Mutating a minibinder against an NlpC/P60 domain-containing protein from Bacillota

Target sequence: MTNKEFIQKLLNTLNYKTVYMWGTFGSPVTKKIIEEKAKQYPSWYTDAMKEFLYKLIDQNYFAFDCVGLIKGILWGWNGDPTKAHGGARYNSNGVPDLSADKLIERCNPTTDFTKIVPGAIVWLRGHVGTYIGDGRVIECTPAWKNGVQITICLNVYPDNRLDKARLWVKHGKLPYVKYKE

Starting binder sequence: MKLILRLSKKSGPLNRYVVESLSGAAEVVEPDPDDPGRIRMEYDVEDVSEEALQLYVELLRKQGYEAEVERVE

This is the structural model for those sequences.
């Protein structure tokens, strides 16, 4: 898929209710997934976090983490609430299951944000998003409005509004996406 | 070489979302040892644009923050 198509698929997730859940890549929010992930990642799934997430069961939410949004889209996520991962197929399409920090290593990264192009991954230790042009990033984060959201890329647009904004460290092109002018 | 950001609010507590905007790119985030009411963040100059950080500091000052950026070895 091209970077334009990749961005379009990412933007389409904004048409859905989304929430940040550590270790997810597009699952509908169910009691089963909350309990499975809490067993797998007990330090993130505190009692308070589980209590919050239980309120979202059967409310038509989809769960991603930061890199899970990117992998979910590349694995074919389409917002199907009848599928275990919202239509994403784990490890499909030649896209490996990488952490945020391992993914950026595959992107030939740079700290020079004057060279950033739409569809590039933006990264800081333990967190990623996707640059969508015009000084904006789409990311899944528990901050601000929890879930998939558009934020300001401070590296490109140090905007004079205190809207949702983030300072990043590196960016790079995904090897799984065709970057076109 | 490093950039040191010291941040506090003139009145009231720091907005956690402002901290979220800036802290992920920092190598160190801690209470300022010289003034525990401030948060101190250290950035590598090779990782973070000083110009971008300073422009955001000006926005913070307009919103009632005490914010300072210092370049150090």
């Amino acid at each position: 898929m091209t970077n334009k198509e990749f961005i379009q698929k990412l933007l389409n997730t904004l048409n859905y209710k989304t929430v940040y859940m550590w270790g997810t890549f597009g699952s509908p929010v169910t009691k089963k997934i909350i309990e499975e992930k809490a067993k797998q990642y007990p330090s993130w799934y505190t009692d308070a976090m589980k209590e919050f997430l239980y309120k979202l069961i059967d409310q038509n939410y989809f769960a991603f983490d930061c890199v899970g949004l990117i992998k979910g889209i590349l694995w074919g996520w389409n917002g199907d609430p009848t599928k275990a991962h919202g239509g994403a197929r784990y490890n499909s399409n030649g896209v490996p299951d990488l952490s945020a920090d391992k993914l950026i290593e595959r992107c030939n990264p740079t700290t020079d944000f004057t060279k950033i192009v739409p569809g590039a991954i933006v990264w800081l230790r333990g967190h990623v998003g996707t640059y969508i042009g015009d000084g904006r990033v789409i990311e899944c984060t528990p901050a601000w409005k929890n879930g998939v959201q558009i934020t300001i890329c401070l590296n490109v647009y140090p905007d004079n509004r205190l809207d949702k904004a983030r300072l990043w460290v590196k960016h790079g092109k995904l090897p799984y996406v065709k970057y076109k002018e | 070489m490093k950039l040191i950001l010291r941040l506090s609010k003139k009145s009231g507590p720091l907005n956690r979302y402002v901290v979220e905007s800036l802290s992920g790119a920092a190598e160190v985030v801690e209470p300022d040892p010289d003034d525990p009411g401030r948060i101190r963040m250290e950035y590598d100059v090779e990782d973070v644009s000083e110009e971008a950080l300073q422009l955001y500091v000006e926005l913070l000052r307009k919103q009632g923050y005490e914010a300072e950026v210092e370049r150090v070895e």

All structures and binding effects here are computed, not measured.

Would Y17D be considered an affinity-maturing change?

Result: Yes, it is predicted to mature affinity, and it becomes the working design. On the binder's first helix, aspartate touches target W144 as tyrosine did, while binder S21 gains a hydrogen bond to the target's L162 backbone. The smaller residue may let the helix settle closer.

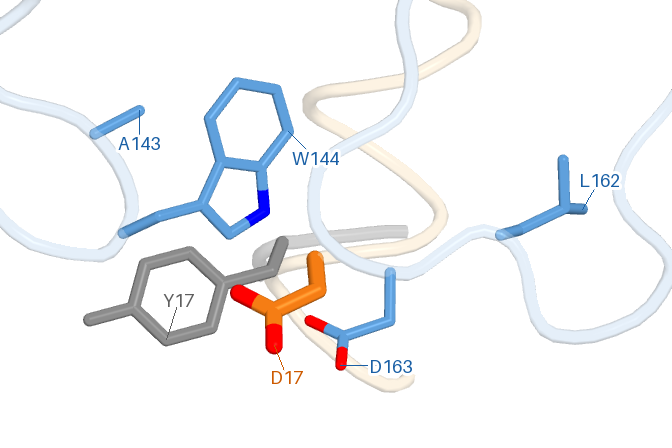
Y17D near target W144, L162 and D163, with the old side chain gray, the new one orange and target residues blue. In every panel, a dashed line is a polar contact in that particular model; a bond that most other predictions lack is treated as absent in the text.

What is the expected binding outcome of S21R?

Result: Probably greatly diminished binding. Serine hydrogen-bonds to the backbone of target L162 and A165, and its own backbone bonds with that of target L167. The mutant cannot be placed reliably, suggesting that such a close approach leaves no room for arginine.

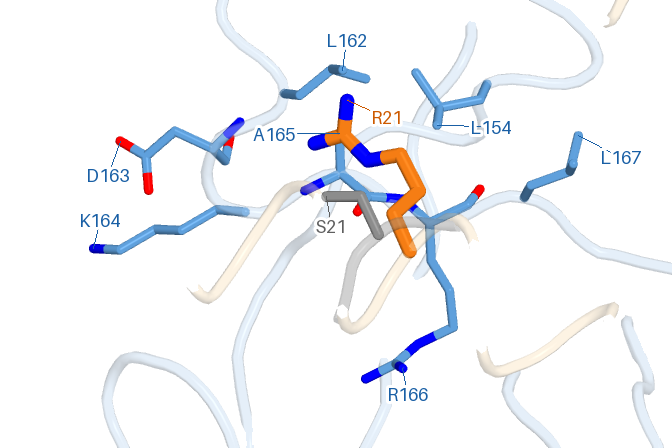
S21R overlaid on the earlier pose, near target L162, A165 and L167.

Should L22T+A25M+D47I go into the affinity-maturation round?

Result: No; it is predicted to undermine binding severely. Binder L22 grazes target L154 and L167, A25 rests against target L167, and loop residue D47 meets target V169. Methionine may crowd L167, but with no dependable model of the complex, no single mutation can be blamed.

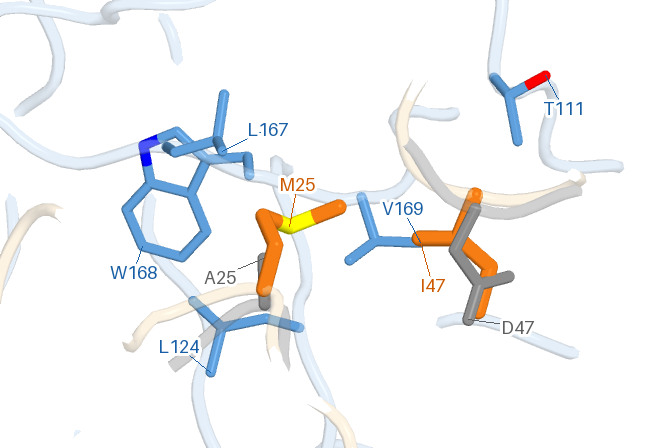
A25M and D47I overlaid on the earlier pose, near target L167 and V169.

Does the D17I+S21V+A25M mutant bind the target more tightly than the working design?

Result: No; predicted binding is far weaker. These first-helix positions face target W144 and the stretch from L162 to L167, and the mutant finds no convincing fit. Valine cannot make serine's side-chain hydrogen bonds and adds branched bulk, though either other mutation could contribute.

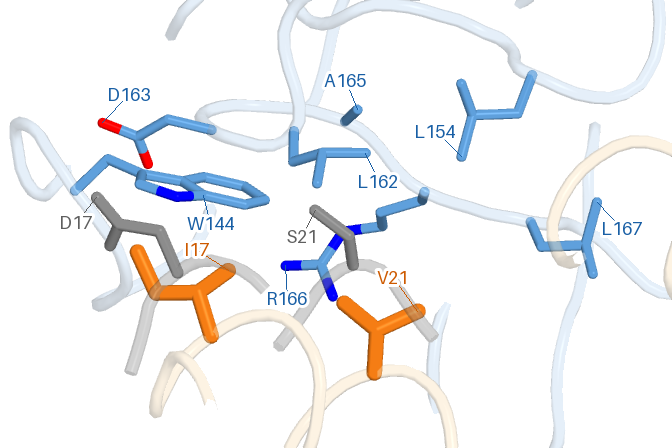
S21V and D17I near target W144, L162, A165 and L167.

Good or bad for binding: Y56W?

Result: Very bad, by prediction. From the binder's second helix, tyrosine lies against target L154 and L167 and hydrogen-bonds to the L154 backbone. Tryptophan leaves the placement uncertain, probably because its double ring is too broad for this space.

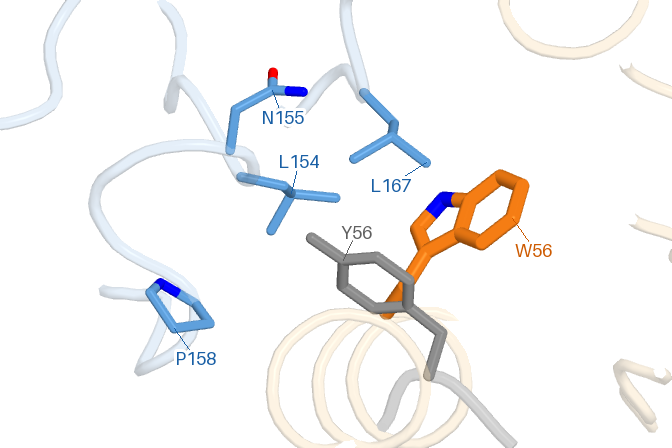
Y56W near target L154 and L167.

Which direction does affinity move with E20L+E27Q+L60V?

Result: Downward, in the prediction. Binder E20 contacts target A143 and W144 and forms a salt bridge with target R166; leucine only brushes all three. Glutamine at binder strand position 27 loses a faint contact with target R125. Binder V60 still reaches target L162, but binder L59 leaves target N160. These losses may add up.

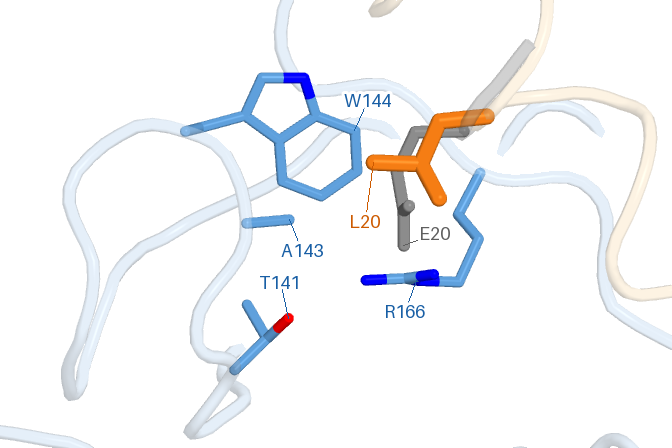
E20L near target A143, W144 and R166.

Would Q63R count as an affinity-maturing change?

Result: No, predicted affinity stays about flat, so Q63 remains. On the second helix, glutamine skims target N160, and arginine skims both N160 and L162. Such marginal contacts seem to contribute little.

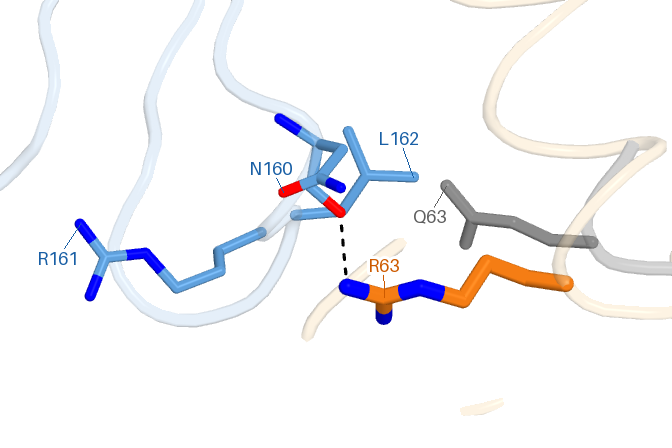
Q63R near target N160, R161 and L162.

What is the expected binding outcome of L60W?

Result: Probably much diminished binding. Binder L60 nestles against target L162, whereas the mutant has no trustworthy bound arrangement. Tryptophan is also hydrophobic, so size or shape is the likely problem.

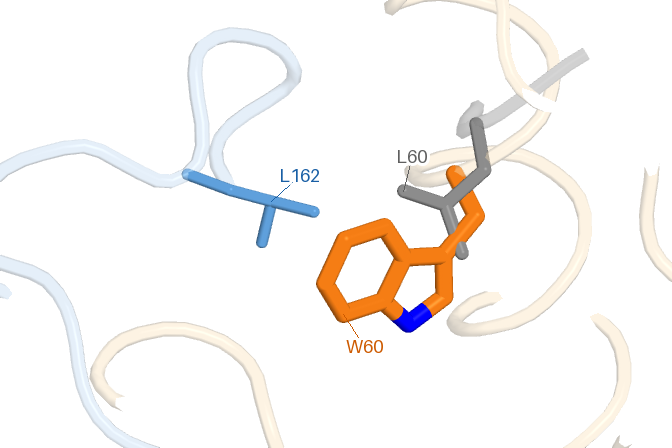
L60W overlaid on the earlier pose, near target L162.

Should A52R go into the affinity-maturation round?

Result: Yes; it is predicted to boost binding and joins the working design. Alanine on the second helix makes no lasting target contact. Arginine reaches target N155, lying against it and hydrogen-bonding to its backbone. A long hydrogen-bond donor apparently suits this gap.

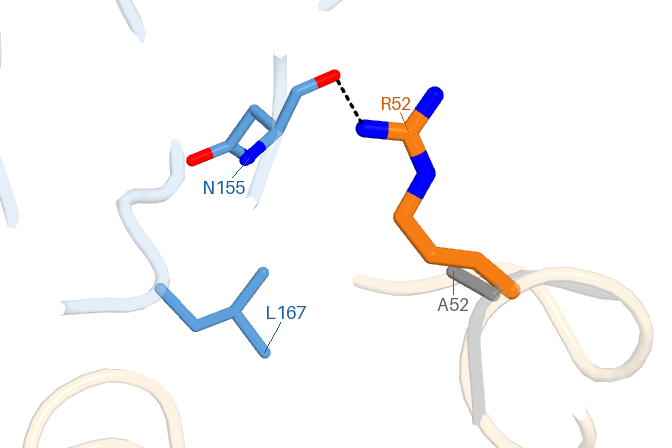
A52R near target N155 and L167.

Does the A25I+L59F+Q63W mutant bind the target more tightly than the working design?

Result: No; modelled binding is much weaker. Binder A25 meets target L167, while binder L59 and, faintly, Q63 meet target N160 and L162. All three grow, and no reliable complex emerges. Crowding is plausible, but its source is unresolved.

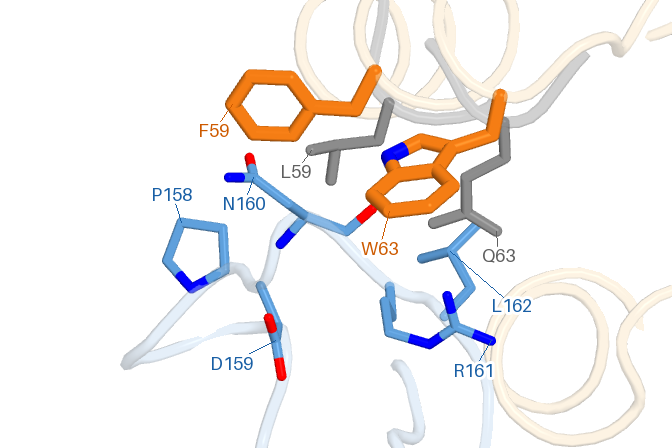
L59F and Q63W overlaid on the earlier pose, near target N160 and L162.

Good or bad for binding: E20I+S21A+D47E?

Result: Good, by prediction, and all three enter the working design. Binder E47 keeps the contact with target V169 and, being longer than aspartate, adds a salt bridge to target R125. Binder I20 retains target W144 but gives up A143 and the R166 salt bridge. Binder A21 keeps only the backbone bond with target L167, and binder D17 and L22 lose their contacts with target W144 and L167, respectively.

Evidently neither the R166 bridge nor serine's hydroxyl is essential, although the gain belongs to the three mutations together.

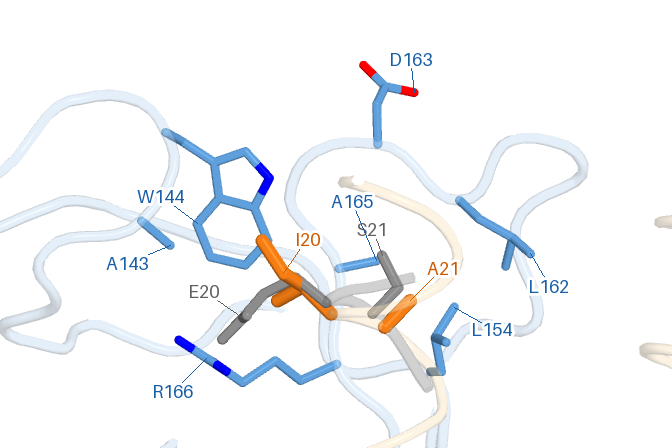
S21A and E20I near target W144, L162, A165 and R166.

Which direction does affinity move with L14I+N15S+V45P?

Result: Upward, as computed, and the working design takes all three. None of these binder loop positions steadily touches the target, before or after. Elsewhere, binder A21 gains contact with target L162, and binder R52 loses a hydrogen bond it had formed to the target's L154 backbone. The contacts do not explain the gain; altered loop shape is one possibility.

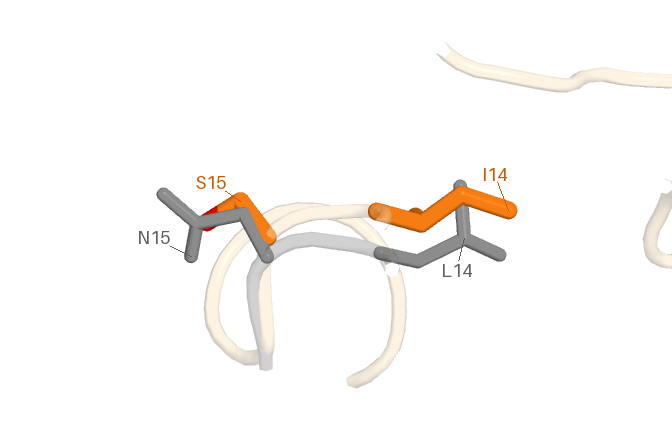
L14I and N15S, with no target residue close enough to draw.

Would E47I be considered an affinity-maturing change?

Result: No, it is predicted to erode affinity. Isoleucine still touches target V169 but cannot form glutamate's salt bridge with target R125. Binder E27 loses its own bridge to R125 too, and binder L59 shifts from target L162 to N160. Binder I20 gains contact with target R166 and binder D17 escapes the like charge of target D163, apparently without compensating. This points to the value of negative charge beside R125.

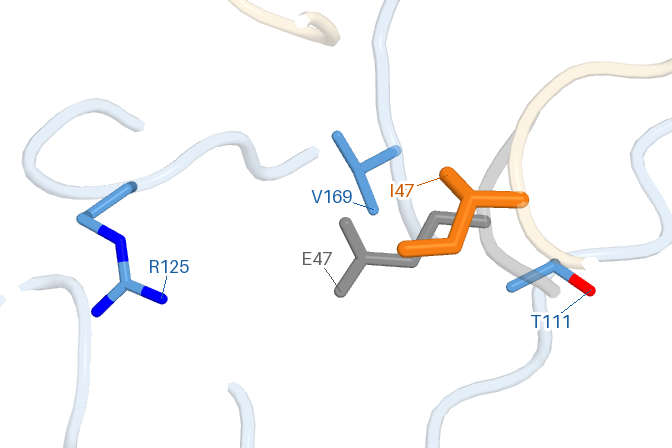
E47I near target R125 and V169.

What is the expected binding outcome of A21T+A25E+L60V?

Result: Probably sharply diminished binding, with no credible placement on the target. Binder A21 and L60 sit against target L162, and binder A25 against target L167. Threonine adds a branch where the backbones meet, glutamate brings charge to a hydrophobic contact, and valine shortens another. Any could be responsible.

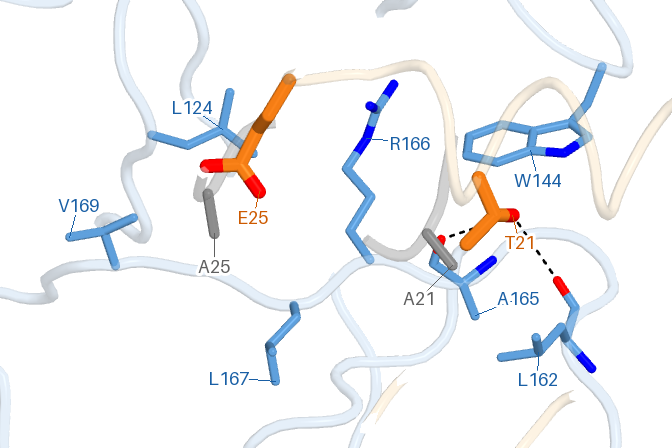
A21T and A25E near target L162, A165 and L167.

Should Y56I go into the affinity-maturation round?

Result: Optional; predicted binding is about unaffected, and Y56 stays. Isoleucine keeps contact with target L167 but loses both the packing and the hydrogen bond with target L154. Binder R52 takes up a bond to that backbone, perhaps compensating. Binder A21 also shifts from target L162 to A165, binder L59 reaches target N160, and binder E27 loses its bridge to target R125. Position 56 thus seems to accept a smaller hydrophobic residue more readily than a larger one.

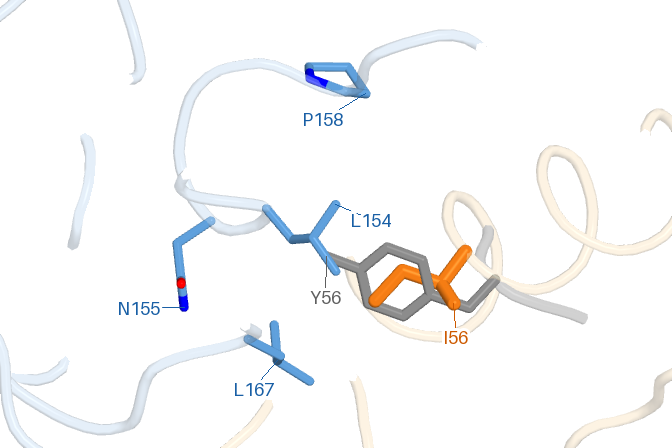
Y56I near target L154 and L167.

Does the D17F+E47N+L55F mutant bind the target more tightly than the working design?

Result: No; predicted binding is far weaker. Binder F17 touches target W144 and D163 and removes the like-charge pairing with D163, but forfeits aspartate's hydrogen bond to W144. Binder N47 keeps target V169 but loses the R125 salt bridge. Binder F55 firms up a faint contact with target P158, and binder Y56 reaches target L162. The extra packing apparently cannot repay the lost polar interactions.

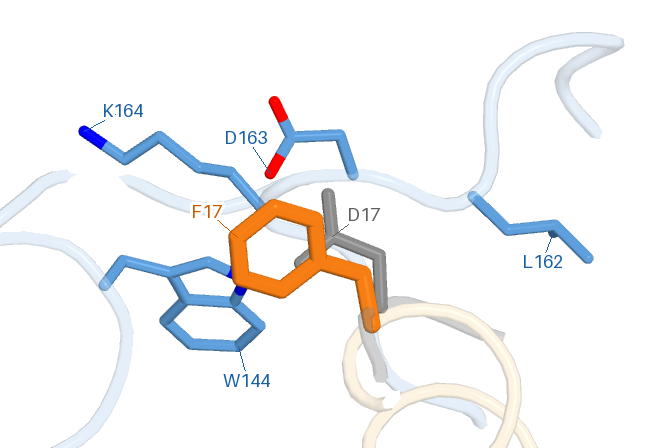
D17F near target W144 and D163.

The best design overall carries L14I+N15S+Y17D+E20I+S21A+V45P+D47E+A52R. It has a confidently modelled interface and is predicted to bind far better than the starting design.

Final binder sequence: MKLILRLSKKSGPISRDVVIALSGAAEVVEPDPDDPGRIRMEYDPEEVSEERLQLYVELLRKQGYEAEVERVE

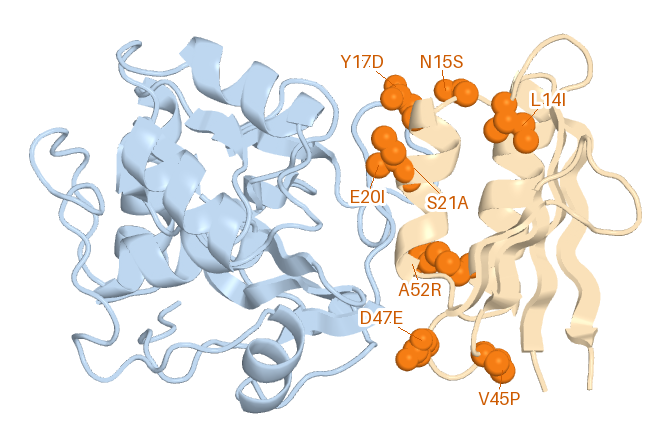
The final complex, with the target pale blue, the binder pale orange and side chains that differ from the start as orange spheres.

The predictions favor a binder that covers the target's leucines with closely fitting hydrophobic side chains. Binder V18, A21, L59 and L60 meet target L162, binder A25, V48 and Y56 meet target L167, and Y56 also covers target L154. Position 21, whose backbone bonds with L167, favors alanine or serine. Position 56 accepts tyrosine or isoleucine. Alanine is the safest choice at 25, though its replacements appear only alongside other mutations.

Around this core, the predictions favor glutamate at binder position 47, joining binder E27 against target R125, and arginine at 52 to reach the target's N155 backbone. Beside target W144, they prefer aspartate to tyrosine at binder position 17, despite nearby target D163, and accept isoleucine at 20. They disfavor bulk at 21, tryptophan at 56 or 60, and losing the negative charge at 47.